Biochemist: The site has a phenylalanine on the face of a helix, with a serine one turn along. The target is the lactose-specific EIIA component of a PTS system from Erysipelotrichaceae, and the binder is a nanobody, numbered sequentially along its chain.

The target sequence is: MTDIKMTAFEIISYAGDAKSSAYEALEAAKQNDHAGYEAKMEEAENKINEAHKAQYAMLQEEAAGQMHAEFSIIVVHAQDHLMTTMATIDLIKELSELYFLRHA

The starting nanobody is: QVQLVESGGGSVQAGGSLRLSCVASGDYDGILIEGWFRQAPGKEREGVAALIPGTGEAYYADSVKGRFTVSLDNAKNTVYLQMNSLKPEDTALYYCAAHLHPGSPDSRLVRSNYWGQGTQVTVSA

How do they meet?

Structural biologist: All the structures and binding effects here come from computation, with none measured. The target's phenylalanine, F9, lies against the nanobody's I33, F37 and A50. CDR2 covers the target's D3, K5 and M6, while CDR3 reaches I12, S13, G16, H77 and H81.

Biochemist: What happens with A50V and N113D in the nanobody?

Structural biologist: A50 in CDR2 rests against the target's M6 and F9. N113 in CDR3 hydrogen-bonds to the target's S13 backbone and lies over G16. The pair gives a predicted loss, with no reliable placement of the nanobody. Valine may crowd the helix, or aspartate may be costly to bury.

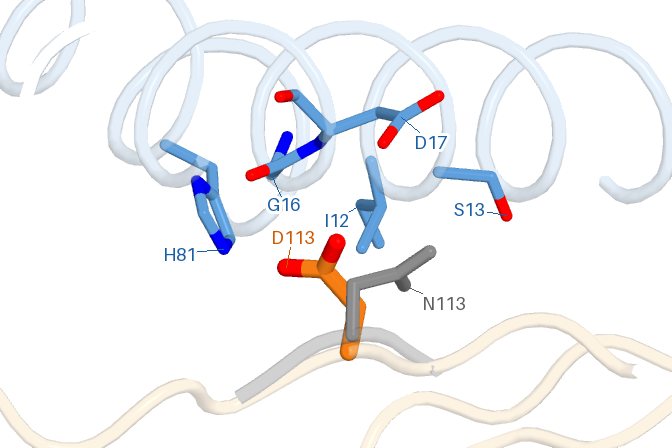
The nanobody's N113D is shown near S13 and G16, with the old side chain gray, the new one orange and target residues blue. Here and below, any dashes link polar atoms that lie close in one sampled model; the discussion ignores those that don't recur across predictions.

Biochemist: And A50S with L109I?

Structural biologist: A50 again starts against the target's M6 and F9, and L109 in CDR3 only grazes its K19 and Y23. The predicted loss is large, and the binding arrangement becomes uncertain. A hydroxyl may suit that greasy spot poorly, though L109I could contribute.

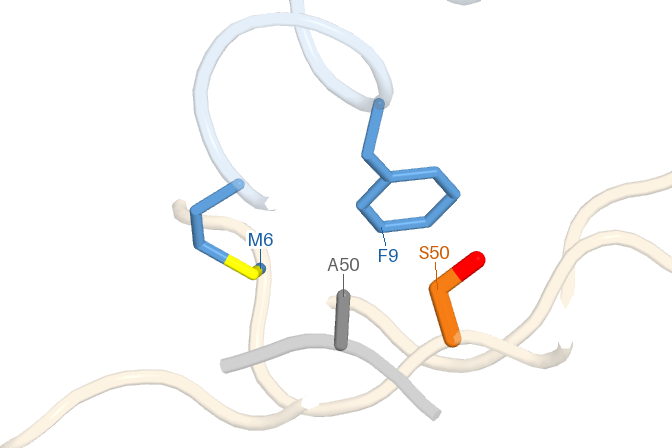
A50S is drawn with the target's M6 and F9.

Biochemist: What about L32N and G35R in CDR1?

Structural biologist: L32 brushes the target's H77, and G35 brushes F9. Together the edits bring a large predicted loss. No dependable complex emerges, but a long, charged arginine plausibly fits badly where glycine sat beside an aromatic ring.

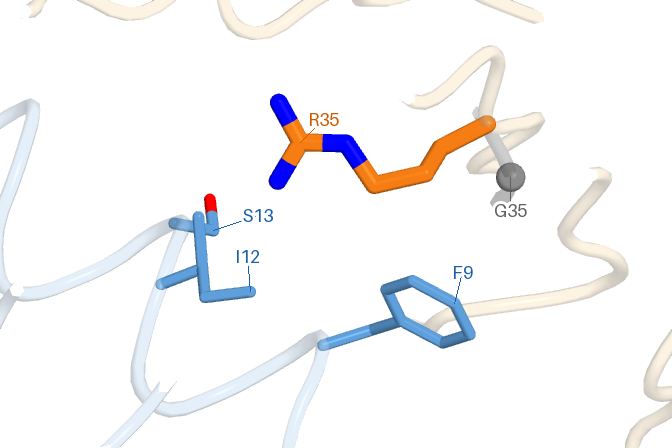
G35R appears beside the target's F9, I12 and S13.

Biochemist: How do R111D and N113F fare in CDR3?

Structural biologist: R111 forms a salt bridge with the target's E24, and N113 has its hydrogen bond to the S13 backbone. The prediction is essentially unchanged. D111 meets the target's H81, F113 covers F9, I12 and S13, and the nanobody's H99 adds a hydrogen bond to H81. The new contacts may simply offset those given up, so the starting design stays.

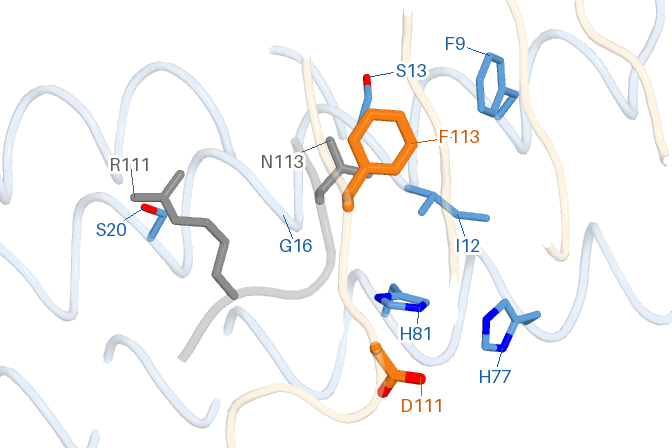
N113F and R111D are shown with target residues including F9, I12, S13 and H81.

Biochemist: Suppose the edits are I33R and L109G?

Structural biologist: I33 in CDR1 presses against the target's F9, while L109 skims K19 and Y23. A large predicted loss follows, without a trustworthy pose. Arginine puts charge in place of a hydrophobic contact, and glycine may loosen CDR3.

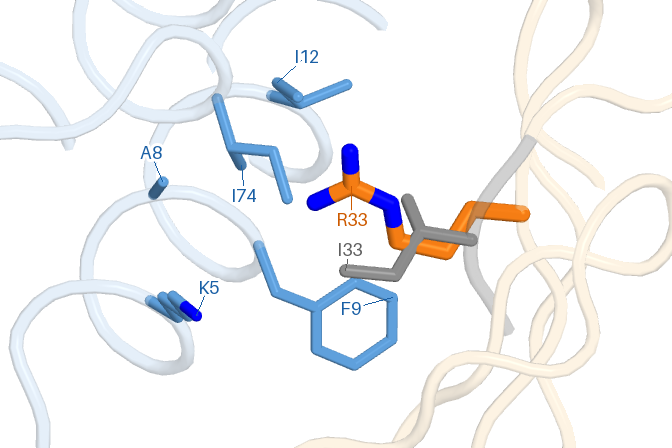
I33R is shown among the target's K5, F9, I12 and I74.

Biochemist: What does G35S do alongside A50L?

Structural biologist: G35 lies just within reach of the target's F9, and A50 contacts both F9 and M6. This is a large predicted loss, and the nanobody finds no settled position. Every replacement for A50 has accompanied a loss, which suggests a tight, nonpolar space, although none comes alone.

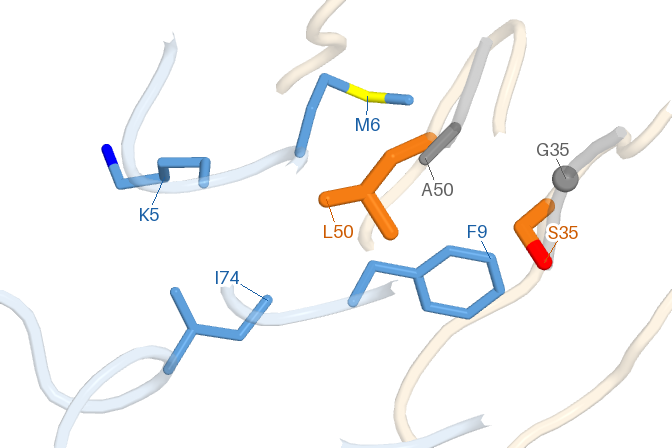
A50L and G35S appear with the target's K5, M6, F9 and I74.

Biochemist: Where do E34Q and N113I lead?

Structural biologist: E34 in CDR1 hardly reaches the target's F9, and N113 sits by S13 and G16. They give a predicted gain, and both carry forward in the best design so far. Q34 remains marginal to the interface, I113 lies across F9, S13 and G16, and the nanobody's H99 gains a hydrogen bond to H81. Isoleucine probably fits that shallow stretch of helix well, but removing the charge at 34 may also matter.

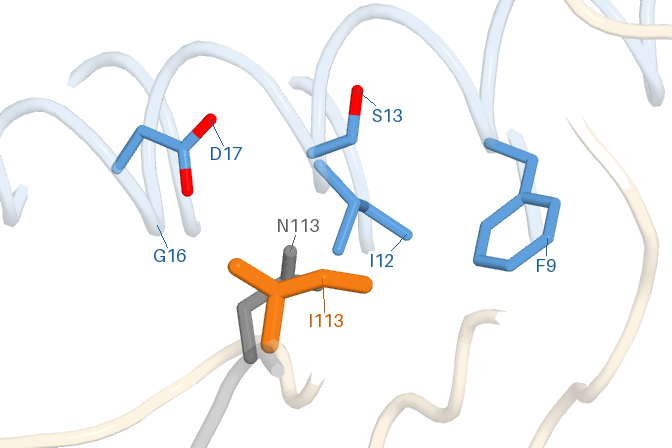
N113I is drawn near the target's F9, S13 and G16.

Biochemist: From that design, what about A97I and S112P?

Structural biologist: Both are in CDR3, A97 glancing off the target's F9 and S112 off G16, K19 and H81. There is no clear predicted change, so neither is kept. I97 contacts F9 and S13, and P112 contacts G16 and K19, but the nanobody's H99 loses its hydrogen bonds to H77 and H81. Closer packing may be paid for in polar contacts.

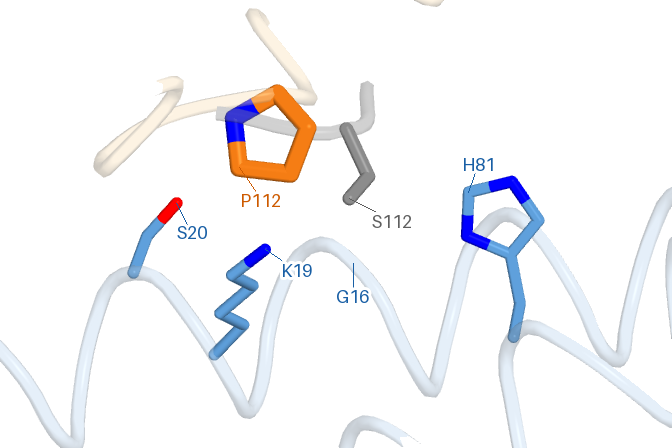
S112P is shown with the target's G16, K19, S20 and H81.

Biochemist: And E57D with I113Y?

Structural biologist: E57 in CDR2 makes a salt bridge to the target's K5, and I113 covers F9, S13 and G16. The model predicts a large loss and cannot place the nanobody with confidence. Aspartate may fall short of K5, or tyrosine's hydroxyl may be awkward to accommodate. Ring size alone is a weak explanation, since phenylalanine was tolerated.

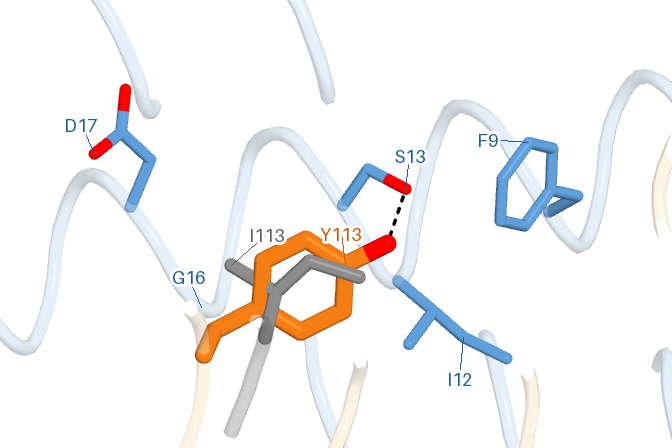
I113Y appears near the target's F9, I12, S13 and G16.

Biochemist: What comes of P102H and V110D in CDR3?

Structural biologist: P102 leans on the target's H77, and V110 on Y23. Predicted binding stays about level, and the edits are dropped. H102 has no lasting contact and D110 just brushes K19. Meanwhile the nanobody's L109 settles against Y23 and its S112 hydrogen-bonds to H81, so the loop seems able to compensate.

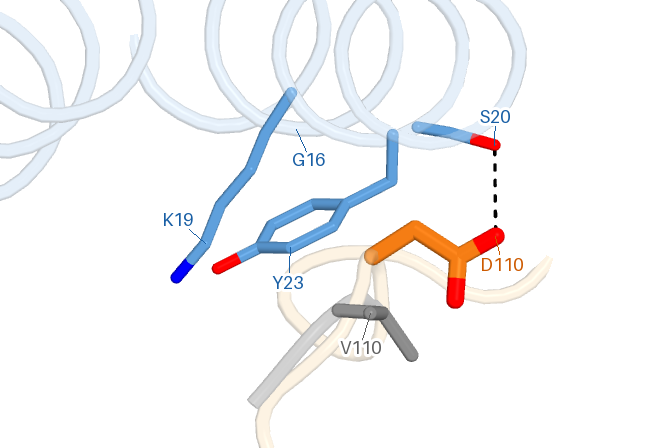
V110D is drawn with the target's K19, S20 and Y23.

Biochemist: How about P102V and I113L?

Structural biologist: P102 touches the target's H77, and I113 spans F9, S13 and G16. Here the predicted loss is large, with no credible pose to inspect. Leucine is about as hydrophobic as isoleucine, so its different branching may matter, or valine may reshape the loop.

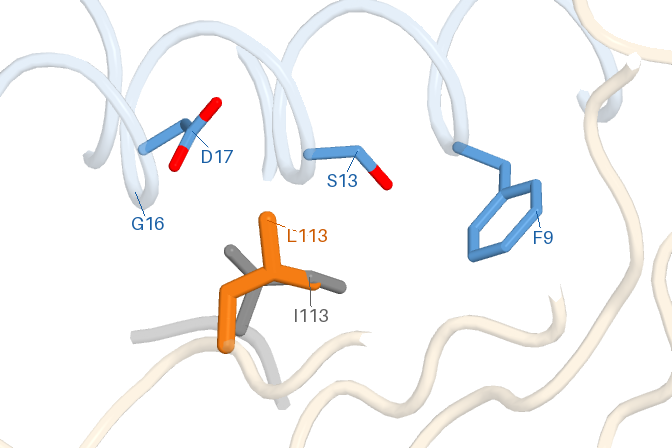
I113L is shown beside the target's F9, S13, G16 and D17.

Biochemist: And P102K with R111I?

Structural biologist: P102 is against the target's H77, while R111 now only skims S20. The trial ends in a large predicted loss and an uncertain complex. The old contacts don't explain it, since earlier edits at both positions were tolerated.

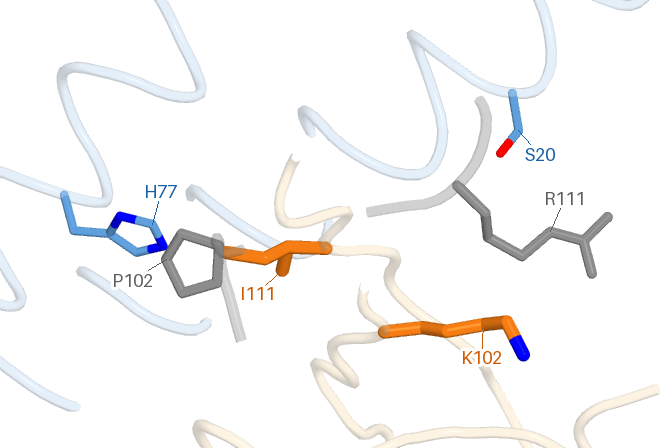
R111I and P102K, laid onto the earlier design's pose, appear with the target's S20 and H77.

Biochemist: What is the effect of I33A and V110P?

Structural biologist: I33 sits against the target's F9, and V110 against Y23. They produce a large predicted loss, leaving the binding mode unresolved. Alanine would withdraw hydrophobic surface from F9, and proline could distort the CDR3 backbone.

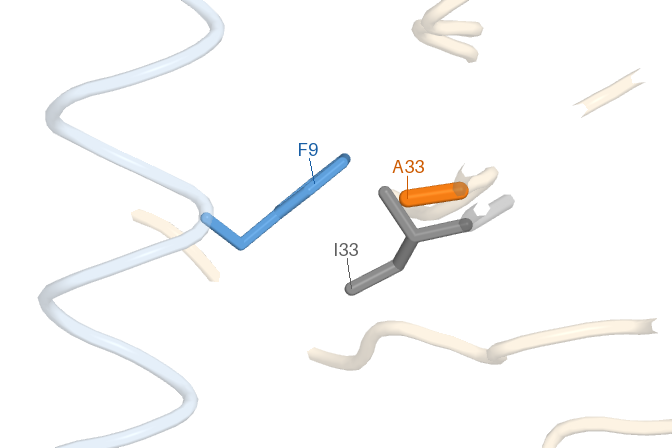
I33A is drawn next to the target's F9.

Biochemist: What about H99E and S107D in CDR3?

Structural biologist: H99 contacts the target's I12 and hydrogen-bonds to H77 and H81, while S107 grazes K19. The prediction hardly moves, so the best design so far stands. E99 keeps the I12 contact and the bonds to both histidines, and D107 makes no steady contact. Position 99 apparently can use either polar side chain.

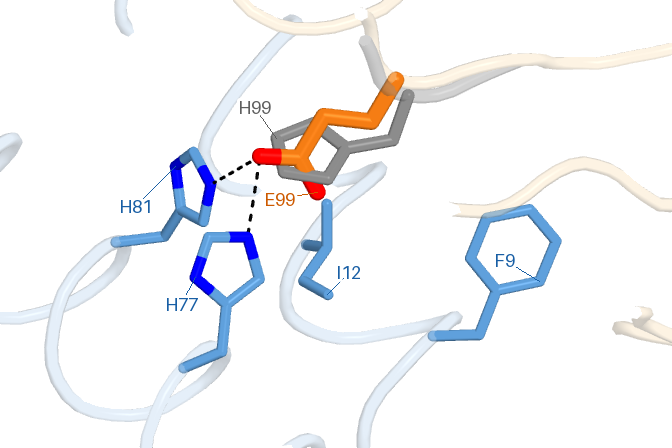
H99E is shown with the target's I12, H77 and H81.

Biochemist: How does the design respond to I52T and S112D?

Structural biologist: I52 in CDR2 has no persistent target contact, and S112 lightly touches the target's G16, K19 and H81. The result is a large predicted gain, and both edits join the best design so far. D112 lies against G16, forms a salt bridge with K19 and hydrogen-bonds to H81, while T52 just reaches I74. The nanobody's Y60 also gains backbone hydrogen bonds with the target's D3. A carboxylate between lysine and histidine is the likeliest reason, though the edits aren't separated.

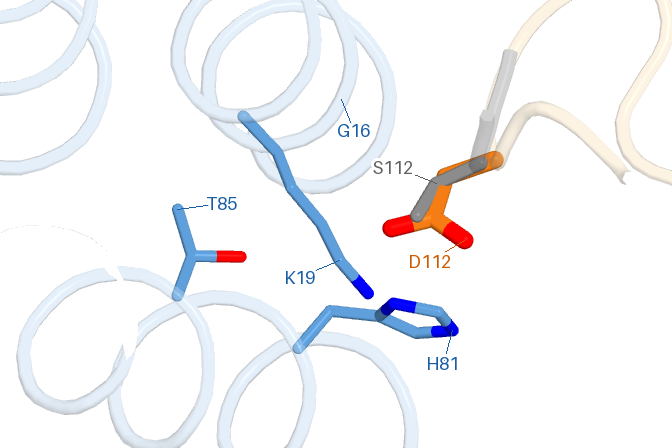
S112D appears among the target's G16, K19, H81 and T85.

Biochemist: Building on that, what do G56L and I113Q do?

Structural biologist: G56 in CDR2 makes no regular contact, and I113 covers the target's F9, S13 and G16. A predicted loss results. L56 still finds no partner, while Q113 touches S13, G16 and D17 but leaves F9. The nanobody's R45 also loses a salt bridge to D17. Less cover on F9 may be responsible, although replacing glycine could strain CDR2.

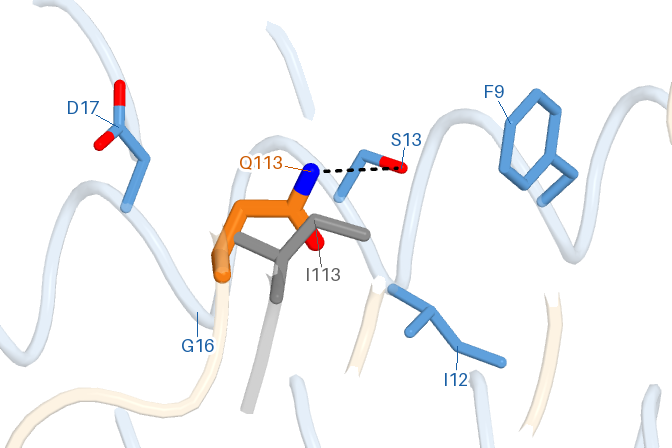
I113Q is drawn with the target's F9, S13, G16 and D17.

Biochemist: And D112I with I113N?

Structural biologist: D112 engages the target's G16, K19 and H81, and I113 reaches F9, S13 and G16. That pair brings a large predicted loss. I112 merely rests against H81, without the salt bridge or hydrogen bond. N113 bonds to the I12 backbone and stays over G16 but misses F9, and the nanobody's Y60 lets go of D3. This supports the value of the acid and the isoleucine without apportioning it.

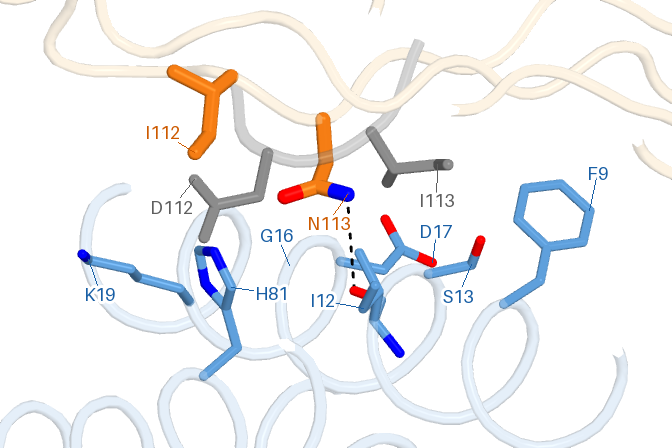
I113N and D112I are shown with target residues including F9, I12, G16, K19 and H81.

Biochemist: What happens with Y59W and A97S?

Structural biologist: Y59 in CDR2 lies along the target's D3, K5 and M6, and A97 now sits against F9. The predicted loss is large. W59 keeps K5 and M6, bonds to the K5 backbone and reaches I74, but leaves D3, while S97 scarcely meets F9. The nanobody's A50 loses M6, and its Y60 loses the backbone pairing with D3. The bigger ring may shift this edge of the interface, and serine may weaken the packing around F9.

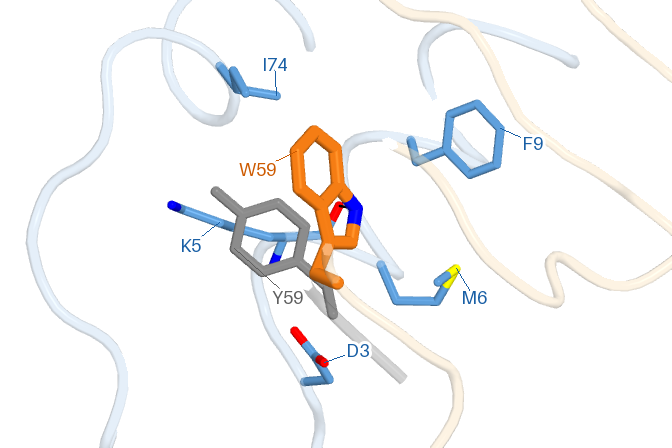
Y59W appears near the target's D3, K5, M6 and I74.

Biochemist: What about I33E and Y59M?

Structural biologist: I33 contacts the target's F9, and Y59 contacts D3, K5 and M6. They lead to a large predicted loss. E33 still touches F9 and adds I74, but brings a charge among hydrophobic residues, which is probably costly. M59, like tryptophan, trades D3 for I74, and the nanobody's A50 again loses M6.

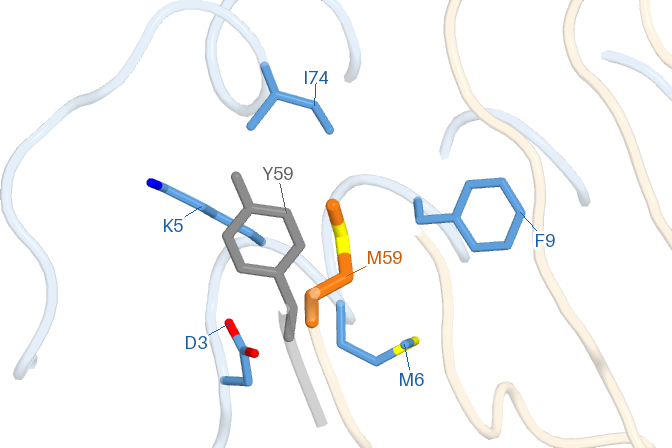
Y59M is drawn with the target's D3, K5, M6 and I74.

Biochemist: Which design comes out best overall?

Structural biologist: The one carrying E34Q, I52T, S112D and N113I. It shows a large predicted gain over the start, with moderate confidence in the modelled interface.

Its sequence is: QVQLVESGGGSVQAGGSLRLSCVASGDYDGILIQGWFRQAPGKEREGVAALTPGTGEAYYADSVKGRFTVSLDNAKNTVYLQMNSLKPEDTALYYCAAHLHPGSPDSRLVRDIYWGQGTQVTVSA

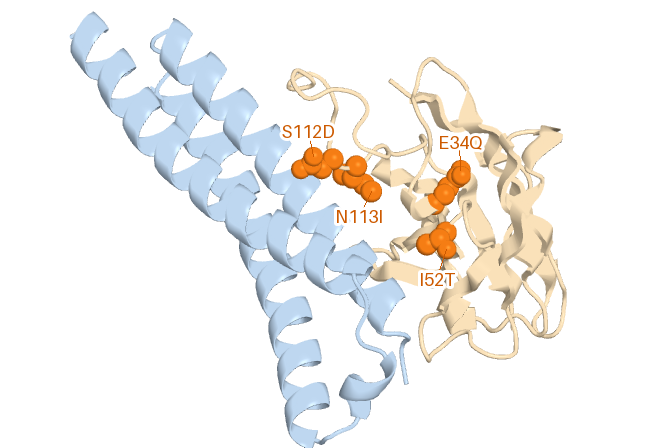
The whole final complex has the target in pale blue, the nanobody in pale orange and the side chains that differ from the start as orange spheres.

Biochemist: So what does this target want from a binder?

Structural biologist: The predictions favor a close-fitting hydrophobic surround for the target's F9, supplied by the nanobody's I33, F37, A50, A97 and I113. Shape seems to count, with alanine favored at 50 and isoleucine at 33 and 113.

Around that, they favor matched polar groups: an acid at nanobody position 112 for the target's K19 and H81, histidine or glutamate at 99 for H77 and H81, and E57 for K5. Y59 lies along the target's D3, K5 and M6. Framework residues contribute too, with R45 and W115 engaging the target's D17, and Y60 and K65 its D3.

They argue against charge or a much smaller side chain at 33, against replacing G35, A50 or Y59, and against treating hydrophobic residues at 113 as interchangeable. Because every edit comes paired with another, each of these preferences is an inference, and whether any design really binds remains unknown.